Reading a Binder Through Its Edits: The FluMu N-terminal Domain

The surface this binder covers is a small patch with two characters. One part is a loop near the start of the target's chain, with an exposed tyrosine and plenty of open backbone. The other is a helix face that mixes acidic, greasy and basic side chains. The target is the Mu-like prophage FluMu N-terminal domain-containing protein from Hyphomicrobiales, and the binder is an 80-residue minibinder. Every structure and every effect on binding described here is computed, not measured, so read each outcome as a prediction. Each candidate edits the parent sequence, meaning the design that leads at that moment. Try guessing each outcome before you read it.

Target sequence: MKTVTILSDFSGYPNGKDERVFAKGDEPELSNEYADLLVSKGLAREVATPKSPAKAEPATPAQKDADA
Starting binder, the first parent sequence: SPMSLAEMKRIFDAMYDDLMDIARENGASPRVFSIVEGYYSSFRRAAKAGNKPKAEALFDDFKDYYMFIKRKAAAKAQNN

Predicted starting complex, target first:
């Protein structure tokens, strides 16, 4: 899951079944697959958050004091 | 759009089969398969009901999703 900023009003089917209306300025949490599609179409942009794949924290819990 | 529901269904079915093959070969997440099945069932329901505007909307959204997944798979193959 990732959060995006909606750049324009549109409707879509994030799960292929249920129509969902998106308004400009909305910040929904969407599946990575759907969010990436919207970004590729210019309908959304990724929100820069601490949860992004920045180097802040690795996926594994690599603590500095693993033996402590 | 001048495309008939029958022609949309033929093209949809071809994209569906190709996308399912691509998703399987690339180990796509269960969410991808759920989305694809959602589009397929919703498109067929709209077409059966004669709701051409909804069928066209679903067709267009599915086509964009299909092309996006296909591009990602092609880009991944080039990096190997």
């Amino acid at each position: 899951m990732k959060t995006v900023t909606i750049l324009s009003d549109f409707s879509g089917y994030p799960n292929g079944k249920d129509e969902r209306v998106f308004a400009k300025g909305d910040e929904p949490e969407l599946s990575n697959e759907y969010a990436d599609l919207l970004v590729s179409k210019g309908l959304a942009r990724e929100v820069a958050t601490p949860k992004s794949p920045a180097k802040a924290e690795p996926a594994t819990p690599a603590q500095k004091d693993a033996d402590a | 759009s001048p495309m008939s529901l029958a022609e949309m269904k033929r093209i949809f079915d071809a994209m569906y089969d190709d996308l399912m093959d691509i998703a399987r070969e690339n180990g796509a997440s269960p969410r991808v398969f759920s989305i694809v099945e959602g589009y397929y069932s919703s498109f067929r329901r709209a077409a059966k009901a004669g709701n051409k505007p909804k069928a066209e909307a679903l067709f267009d959204d599915f086509k964009d999703y299909y092309m996006f997944i296909k591009r990602k798979a092609a880009a991944k193959a080039q990096n190997n």

In the starting model, the binder's second and third helices do most of the work. On helix 2, I35 rests on the target's N15, while Y39 packs against Y13 and G16 and hydrogen-bonds to the backbone of both. S42 also bonds to the backbone of G16. On helix 3, L58 covers the target's Y13, D64 forms a salt bridge with K41, Y65 sits on L37, and F68 fills in against D36, L37 and S40. Just before helix 2, S29 hydrogen-bonds to the target's E33.

Candidate 1 is S34D/Y39R/D64N/F68Q. Three of these positions are the Y39, D64 and F68 contacts just described; S34, on helix 2, only grazes the target's N15. The way I see it, this set is a predicted loss for binding, and the parent sequence stays. The model finds no reliable placement for the new side chains, so there are no new contacts to read. Neutral N64 could not keep the charge pairing with the target's K41, which may be part of the problem.

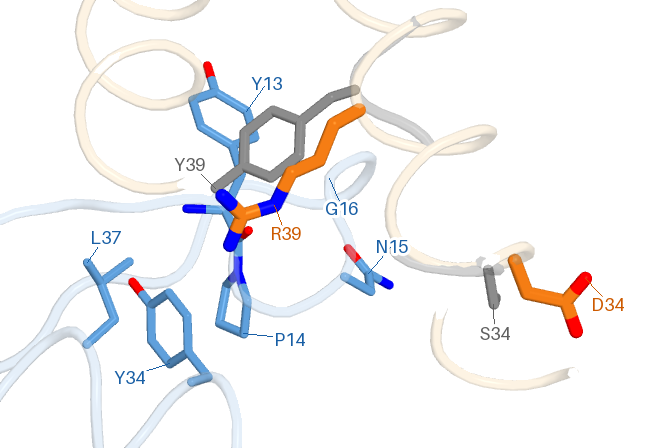
Y39R and S34D laid onto the parent's pose, near the target's Y13, N15 and G16, with old side chains gray, new ones orange and target residues blue. Dashes in these pictures mark polar contacts in a single prediction; a bond that most other predictions lack is treated as absent in the text.

Candidate 2 is Y39R/L58F. Both old residues pack on the target's Y13, and Y39 also holds G16. Y39R/L58F, when placed in the parent sequence, is predicted to shift binding unfavorably, so it is not carried forward. Again the interface is not modelled with confidence. Arginine has no aromatic ring to lay against Y13, a plausible cause, though L58F may share the blame.

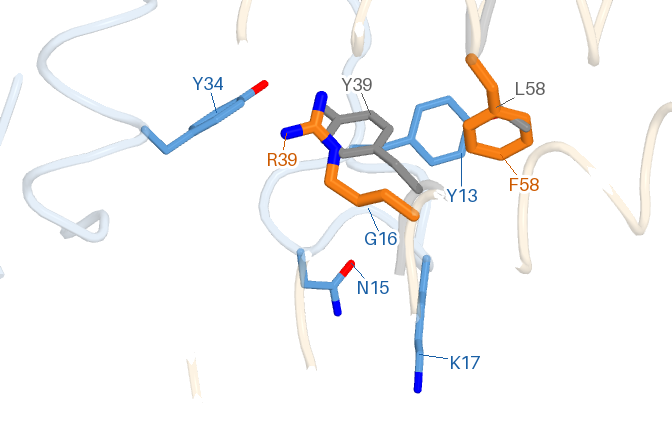
Y39R and L58F laid onto the parent's pose, beside the target's Y13, N15 and G16.

Candidate 3 is S29L/L58I. S29 hydrogen-bonds to the target's E33, and L58 packs on Y13. The S29L/L58I variant — drop; it is predicted to bind the target worse, and the parent sequence is unchanged. The new contacts can't be trusted here either. Leucine cannot make serine's hydrogen bond, which may contribute, but the two edits aren't separated.

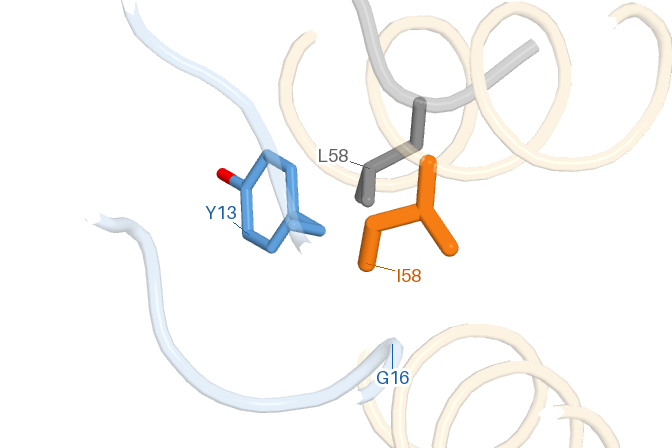
L58I, close to the target's Y13 and G16.

Candidate 4 is V32N/Y39N/D61E/F68H. V32 lightly meets the target's E33, and D61 lightly meets S11, G12 and Y13; Y39 and F68 have the larger contacts already described. The way I see it, this is a predicted loss, and the parent sequence stays. The model offers no dependable new pose. Asparagine is smaller than tyrosine and lacks its ring, so a weaker hold on Y13 is one likely factor among four edits.

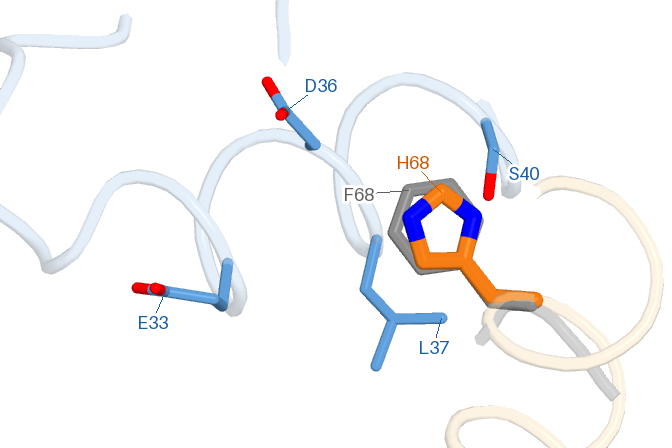
F68H laid onto the parent's pose, over the target's D36, L37 and S40.

Candidate 5 is R31E/G38S/K54R/I69L. R31 packs on the target's S31, G38 skims N15, G16 and K17, K54 skims Y13, and I69 has no steady contact. R31E/G38S/K54R/I69L, when placed in the parent sequence, is predicted to shift binding favorably by a large margin, and it becomes the new parent. S38 now packs on the target's G16 and L69 on E33, while E31 and R54 make only light contact. Elsewhere, the binder's A57 gains packing on Y13 and D61 on G12, though D64 loses its packing on K41. The added contacts from S38 and L69 may help, but no single edit can claim the gain.

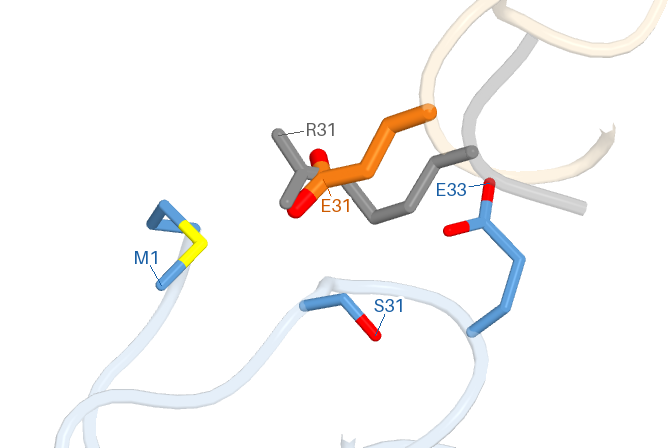
R31E, near the target's M1, S31 and E33.

Candidate 6 is D21R/P30G. D21 lies on helix 1 and P30 at the start of helix 2, and neither steadily touches the target. The D21R/P30G variant — keeper; it is predicted to bind the target better, and it becomes the parent. The new residues don't touch the target either. The binder's E31 now packs on the target's S31, but the contacts don't really explain the gain.

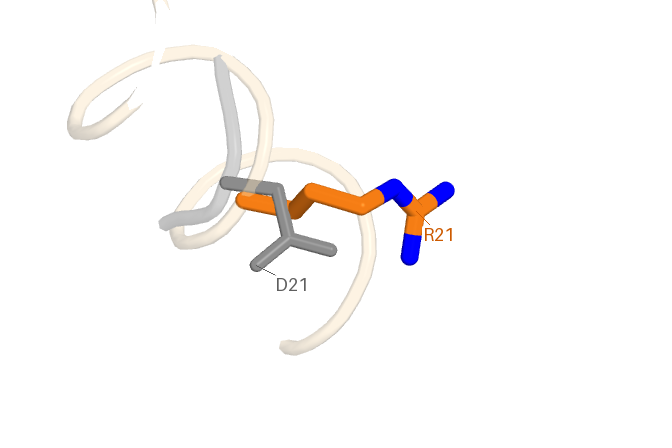
D21R, with no target residue close enough to be drawn.

Candidate 7 is V32L/I35A. In this parent, V32 packs on the target's E33 and I35 on N15. The way I see it, this pair is a large predicted loss, and the parent sequence stays. L32 and A35 keep those same partners, and S29 regains its hydrogen bond to E33. However, E31 loses S31, D61 loses G12 and D64 loses its packing on L37. Alanine is much smaller than isoleucine, so it probably fills the space by N15 poorly.

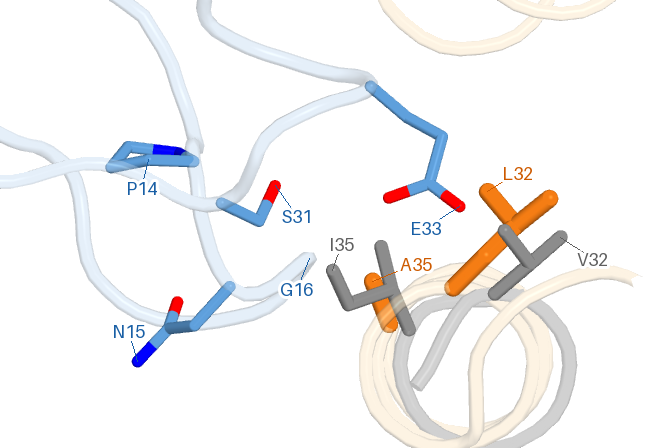
I35A and V32L, around the target's N15, S31 and E33.

Candidate 8 is L58E/D64M/F68L/K72R. L58 packs on the target's Y13, D64 packs on L37 and pairs with K41, F68 covers D36, L37 and S40, and K72 forms a salt bridge with D36. L58E/D64M/F68L/K72R, when placed in the parent sequence, is predicted to shift binding strongly the wrong way, and it is set aside. The model can't place the new side chains convincingly. Uncharged M64 would give up the salt bridge to K41, one probable cost among several.

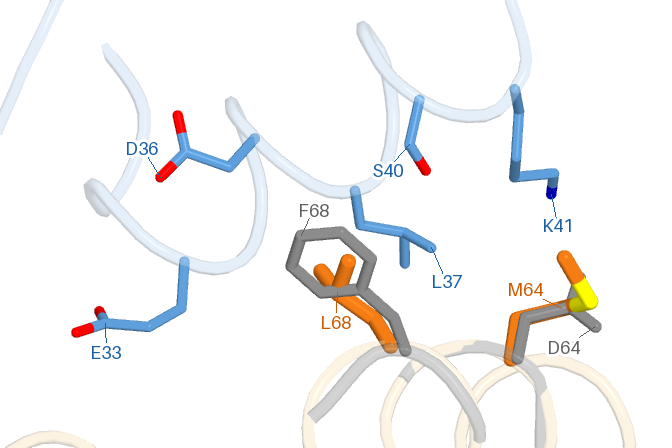
F68L and D64M laid onto the parent's pose, facing the target's D36, L37 and K41.

Candidate 9 is I35V/F68L, touching the isoleucine on the target's N15 and the phenylalanine on D36, L37 and S40. The I35V/F68L variant — drop; it is predicted to bind the target worse, and the parent sequence stays. V35 still packs on N15, and L68 keeps D36 and L37 but loses S40. Further off, E31 loses S31, D61 loses G12 and Y65 loses Y34. Both new side chains are smaller, which probably loosens the fit.

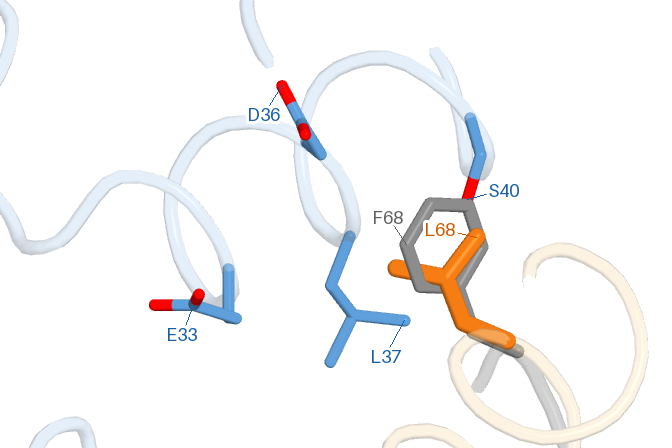
F68L, against the target's D36, L37 and S40.

Candidate 10 is Y39S/D61K. Y39 keeps its packing and backbone bonds at the target's Y13 and G16. D61 now packs on G12 and Y13 and hydrogen-bonds to Y34 and the backbone of Y13. The way I see it, this pair is a large predicted loss, and the parent sequence stays. No trustworthy contacts replace the old ones. Serine is far too small to cover what tyrosine covers, though D61K, which reverses a charge, may matter as much.

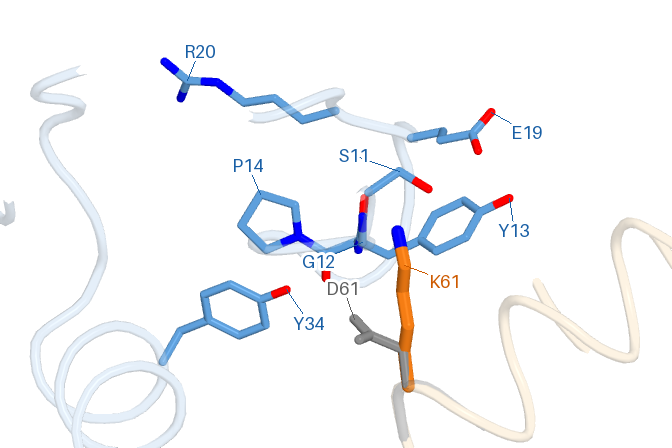
D61K laid onto the parent's pose, near the target's G12, Y13 and Y34.

Candidate 11 is S38A/A57V. S38 packs on the target's G16, and A57 on Y13. S38A/A57V, when placed in the parent sequence, is predicted to shift binding unfavorably and by a lot, so it is not kept. The modelled interface is no longer dependable. Valine is bulkier than alanine and may crowd Y13, but S38A could equally be at fault.

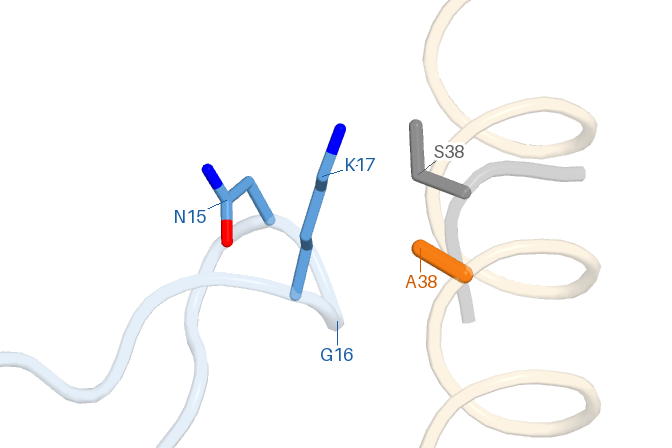
S38A, beside the target's N15, G16 and K17.

Candidate 12 is A23L/N80Q. A23 is on helix 1 and N80 is the binder's final residue; neither steadily touches the target. The A23L/N80Q variant — keeper; it is predicted to bind the target better, and it becomes the parent. The new residues make no steady contact, and E31 even loses its packing on the target's S31. The interface doesn't show where the gain comes from.

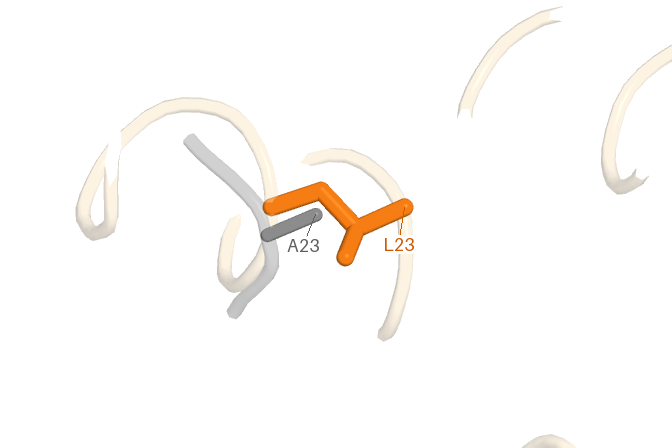
A23L, with no target residue near enough to be drawn.

Candidate 13 is R54K/D61S/F68L/L69F. R54 now hydrogen-bonds to the backbone of the target's K17, D61 packs on G12 and Y13 and bonds to the backbone of Y13, F68 covers D36, L37 and S40, and L69 packs on E33. The way I see it, this set is a large predicted loss, and the parent sequence stays. K54 and S61 only brush Y13, L68 trades S40 for E33, and F69 stays on E33. D64 gains packing on K41 and R71 a bond to S40, but A57 loses Y13 and Y65 loses Y34. The lost hydrogen bonds at positions 54 and 61 are a likely reason.

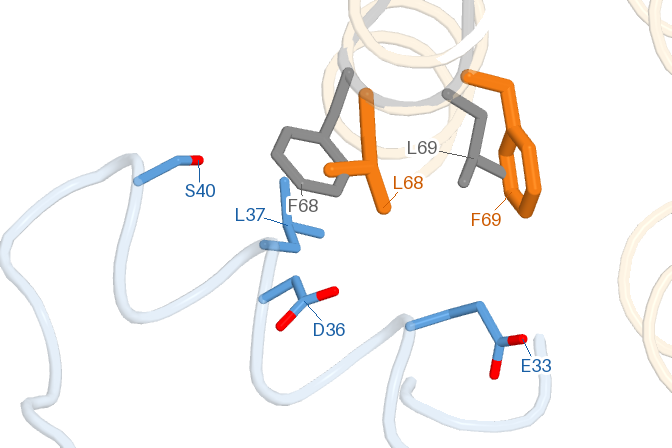
F68L and L69F, along the target's E33, D36, L37 and S40.

Candidate 14 is K9R/K70R, on helices 1 and 3, where neither lysine steadily touches the target. K9R/K70R, when placed in the parent sequence, is predicted to leave binding about where it was, so the parent stays. The arginines make no steady contact either. Both swaps keep a positive charge away from the interface, which fits the flat result.

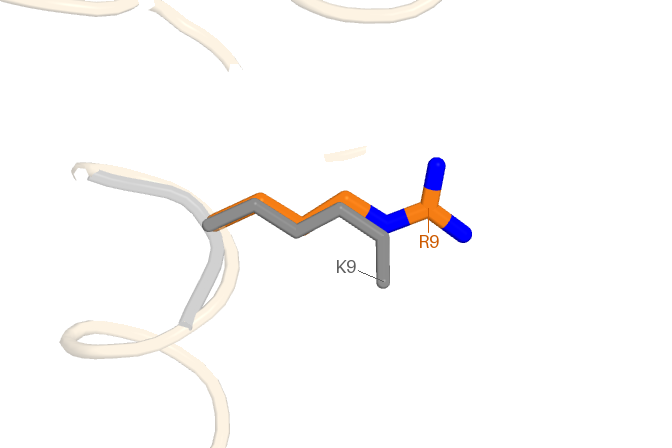
K9R, with no target residue close enough to be drawn.

Candidate 15 is K9R/P53I/A57G/A75E. Only A57, which packs on the target's Y13, has a steady contact. The K9R/P53I/A57G/A75E variant — keeper; it is predicted to bind the target better, and it becomes the parent. G57 touches Y13 only lightly, D61 loses its packing there, and the other three stay clear of the target. Direct contacts therefore don't account for the gain.

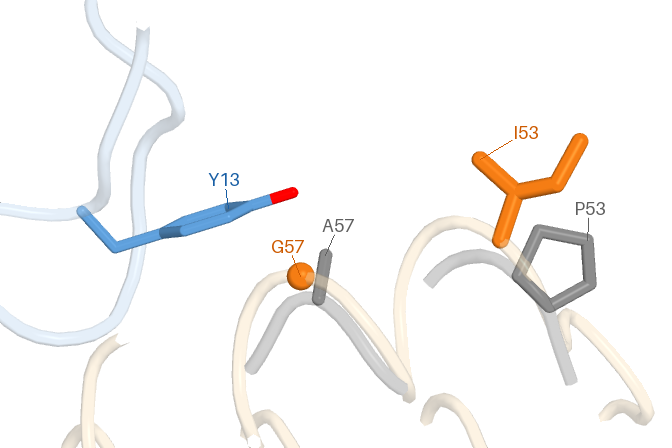
A57G and P53I, with the target's Y13.

Candidate 16 is I35T/G57A. I35 packs on the target's N15, and G57 lightly touches Y13. The way I see it, this pair is a predicted loss, and the parent sequence stays. T35 still packs on N15, A57 packs on Y13 again, and R54 gains a hydrogen bond to Y13. Against that, D61 loses its bond to Y34 and Y65 its packing there. Threonine is less greasy than isoleucine, which may weaken this spot.

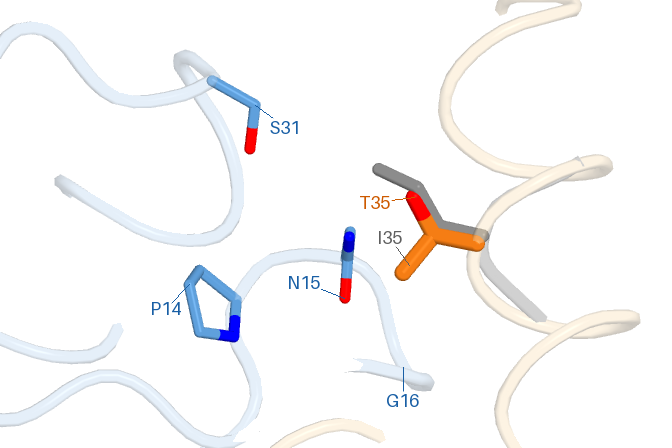
I35T, near the target's P14, N15 and G16.

Candidate 17 is L58V/L69G. L58 packs on the target's Y13, and L69 on E33. L58V/L69G, when placed in the parent sequence, is predicted to shift binding unfavorably by a large margin, and it is dropped. The new arrangement is not modelled reliably. Both edits remove bulk, and glycine has no side chain to pack on E33, so lost packing is the natural suspect.

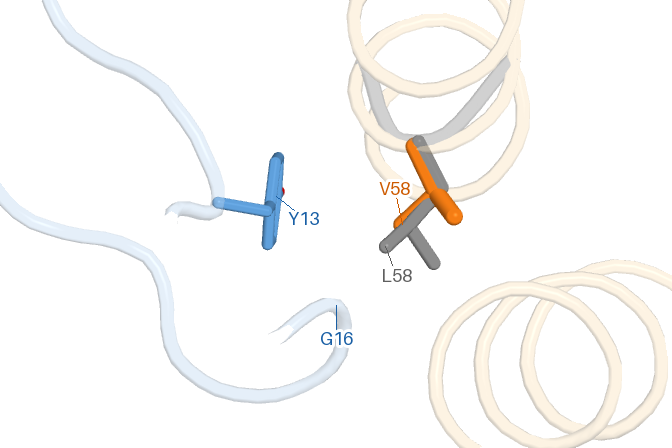
L58V laid onto the parent's pose, by the target's Y13 and G16.

Candidate 18 is D61Q/D64A. D61 packs on the target's G12 and Y34 and bonds to Y34 and the backbone of Y13; D64 packs on L37 and pairs with K41. The D61Q/D64A variant — drop; it is predicted to bind the target much worse, and the parent sequence stays. Q61 packs on Y13 and Y34 and keeps its bond to Y34, but not the one to Y13's backbone. A64 only grazes L37 and K41, and Y65 loses Y34. Alanine has no charge to pair with K41, probably a real cost.

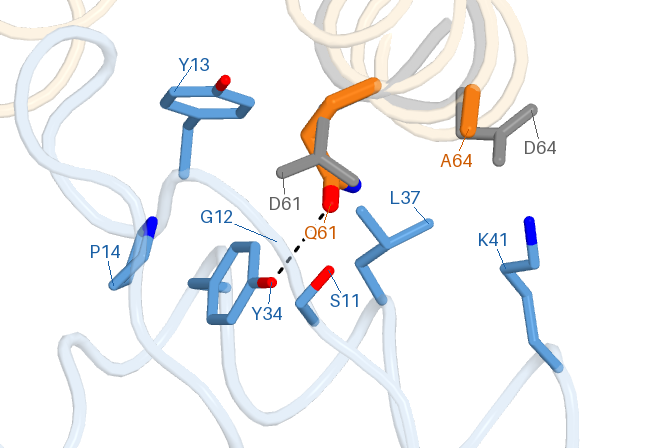
D61Q and D64A, among the target's Y13, Y34, L37 and K41.

Candidate 19 is E31Q/S42M/L58M/L69F. E31 sits near the target's like-charged E33, S42 bonds to the backbone of G16, L58 packs on Y13, and L69 packs on E33. The way I see it, this set is a large predicted loss, and the parent sequence stays. The new side chains have no reliable placement. Methionine can't replace serine's hydrogen bond to G16, one possible cause among four edits.

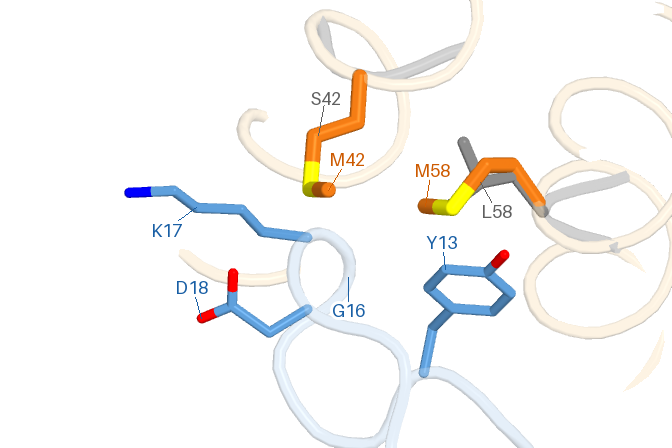
S42M and L58M laid onto the parent's pose, near the target's Y13, G16 and K17.

The parent set by candidate 15 is therefore the overall best, predicted to bind far better than the starting design, with a confidently modelled interface.

Final binder: SPMSLAEMRRIFDAMYDDLMRILRENGASGEVFSIVESYYSSFRRAAKAGNKIRAEGLFDDFKDYYMFLKRKAAEKAQNQ

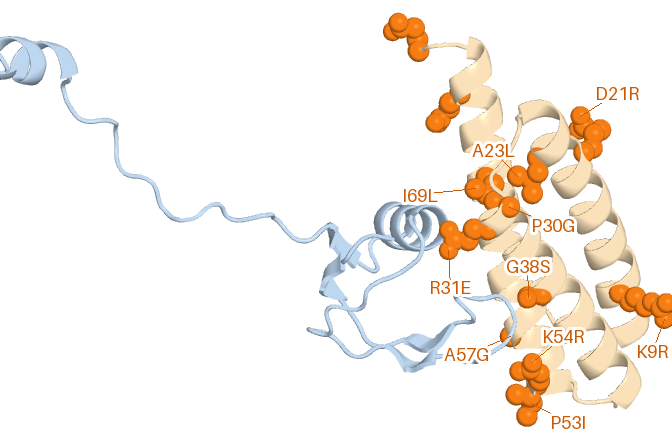
The whole final complex, with the target pale blue, the binder pale orange and the side chains that differ from the start shown as orange spheres.

What does this target want from a binder? Around its tyrosine loop, the predictions favor a tyrosine at binder position 39, leucine at 58 and isoleucine at 35. Every replacement tried at these positions came in a losing set, including close relatives such as L58I and I35V. Small hydrogen-bonding residues suit the tight space by the target's G16: serine at 38 and 42. Position 57 seems to want something small, since glycine and alanine both appear in favored designs while valine came in a losing pair.

Toward the target's helix, the predictions favor aspartate at 61, for Y34 and the backbone of Y13, and aspartate at 64, for K41. They also favor phenylalanine at 68 over D36, L37 and S40, and leucine at 69 against E33. Arginine at 54 can reach the backbone of K17. Avoid shrinking the greasy contacts, removing the acidic charges or swapping out the aromatic rings. These lessons keep some doubt, because the edits always came in groups. E31 remains a puzzle: it arrived with a large predicted gain, yet sits near the target's like-charged E33. Finally, some predicted gains came with edits that never touch the target, so positions away from the interface deserve attention too.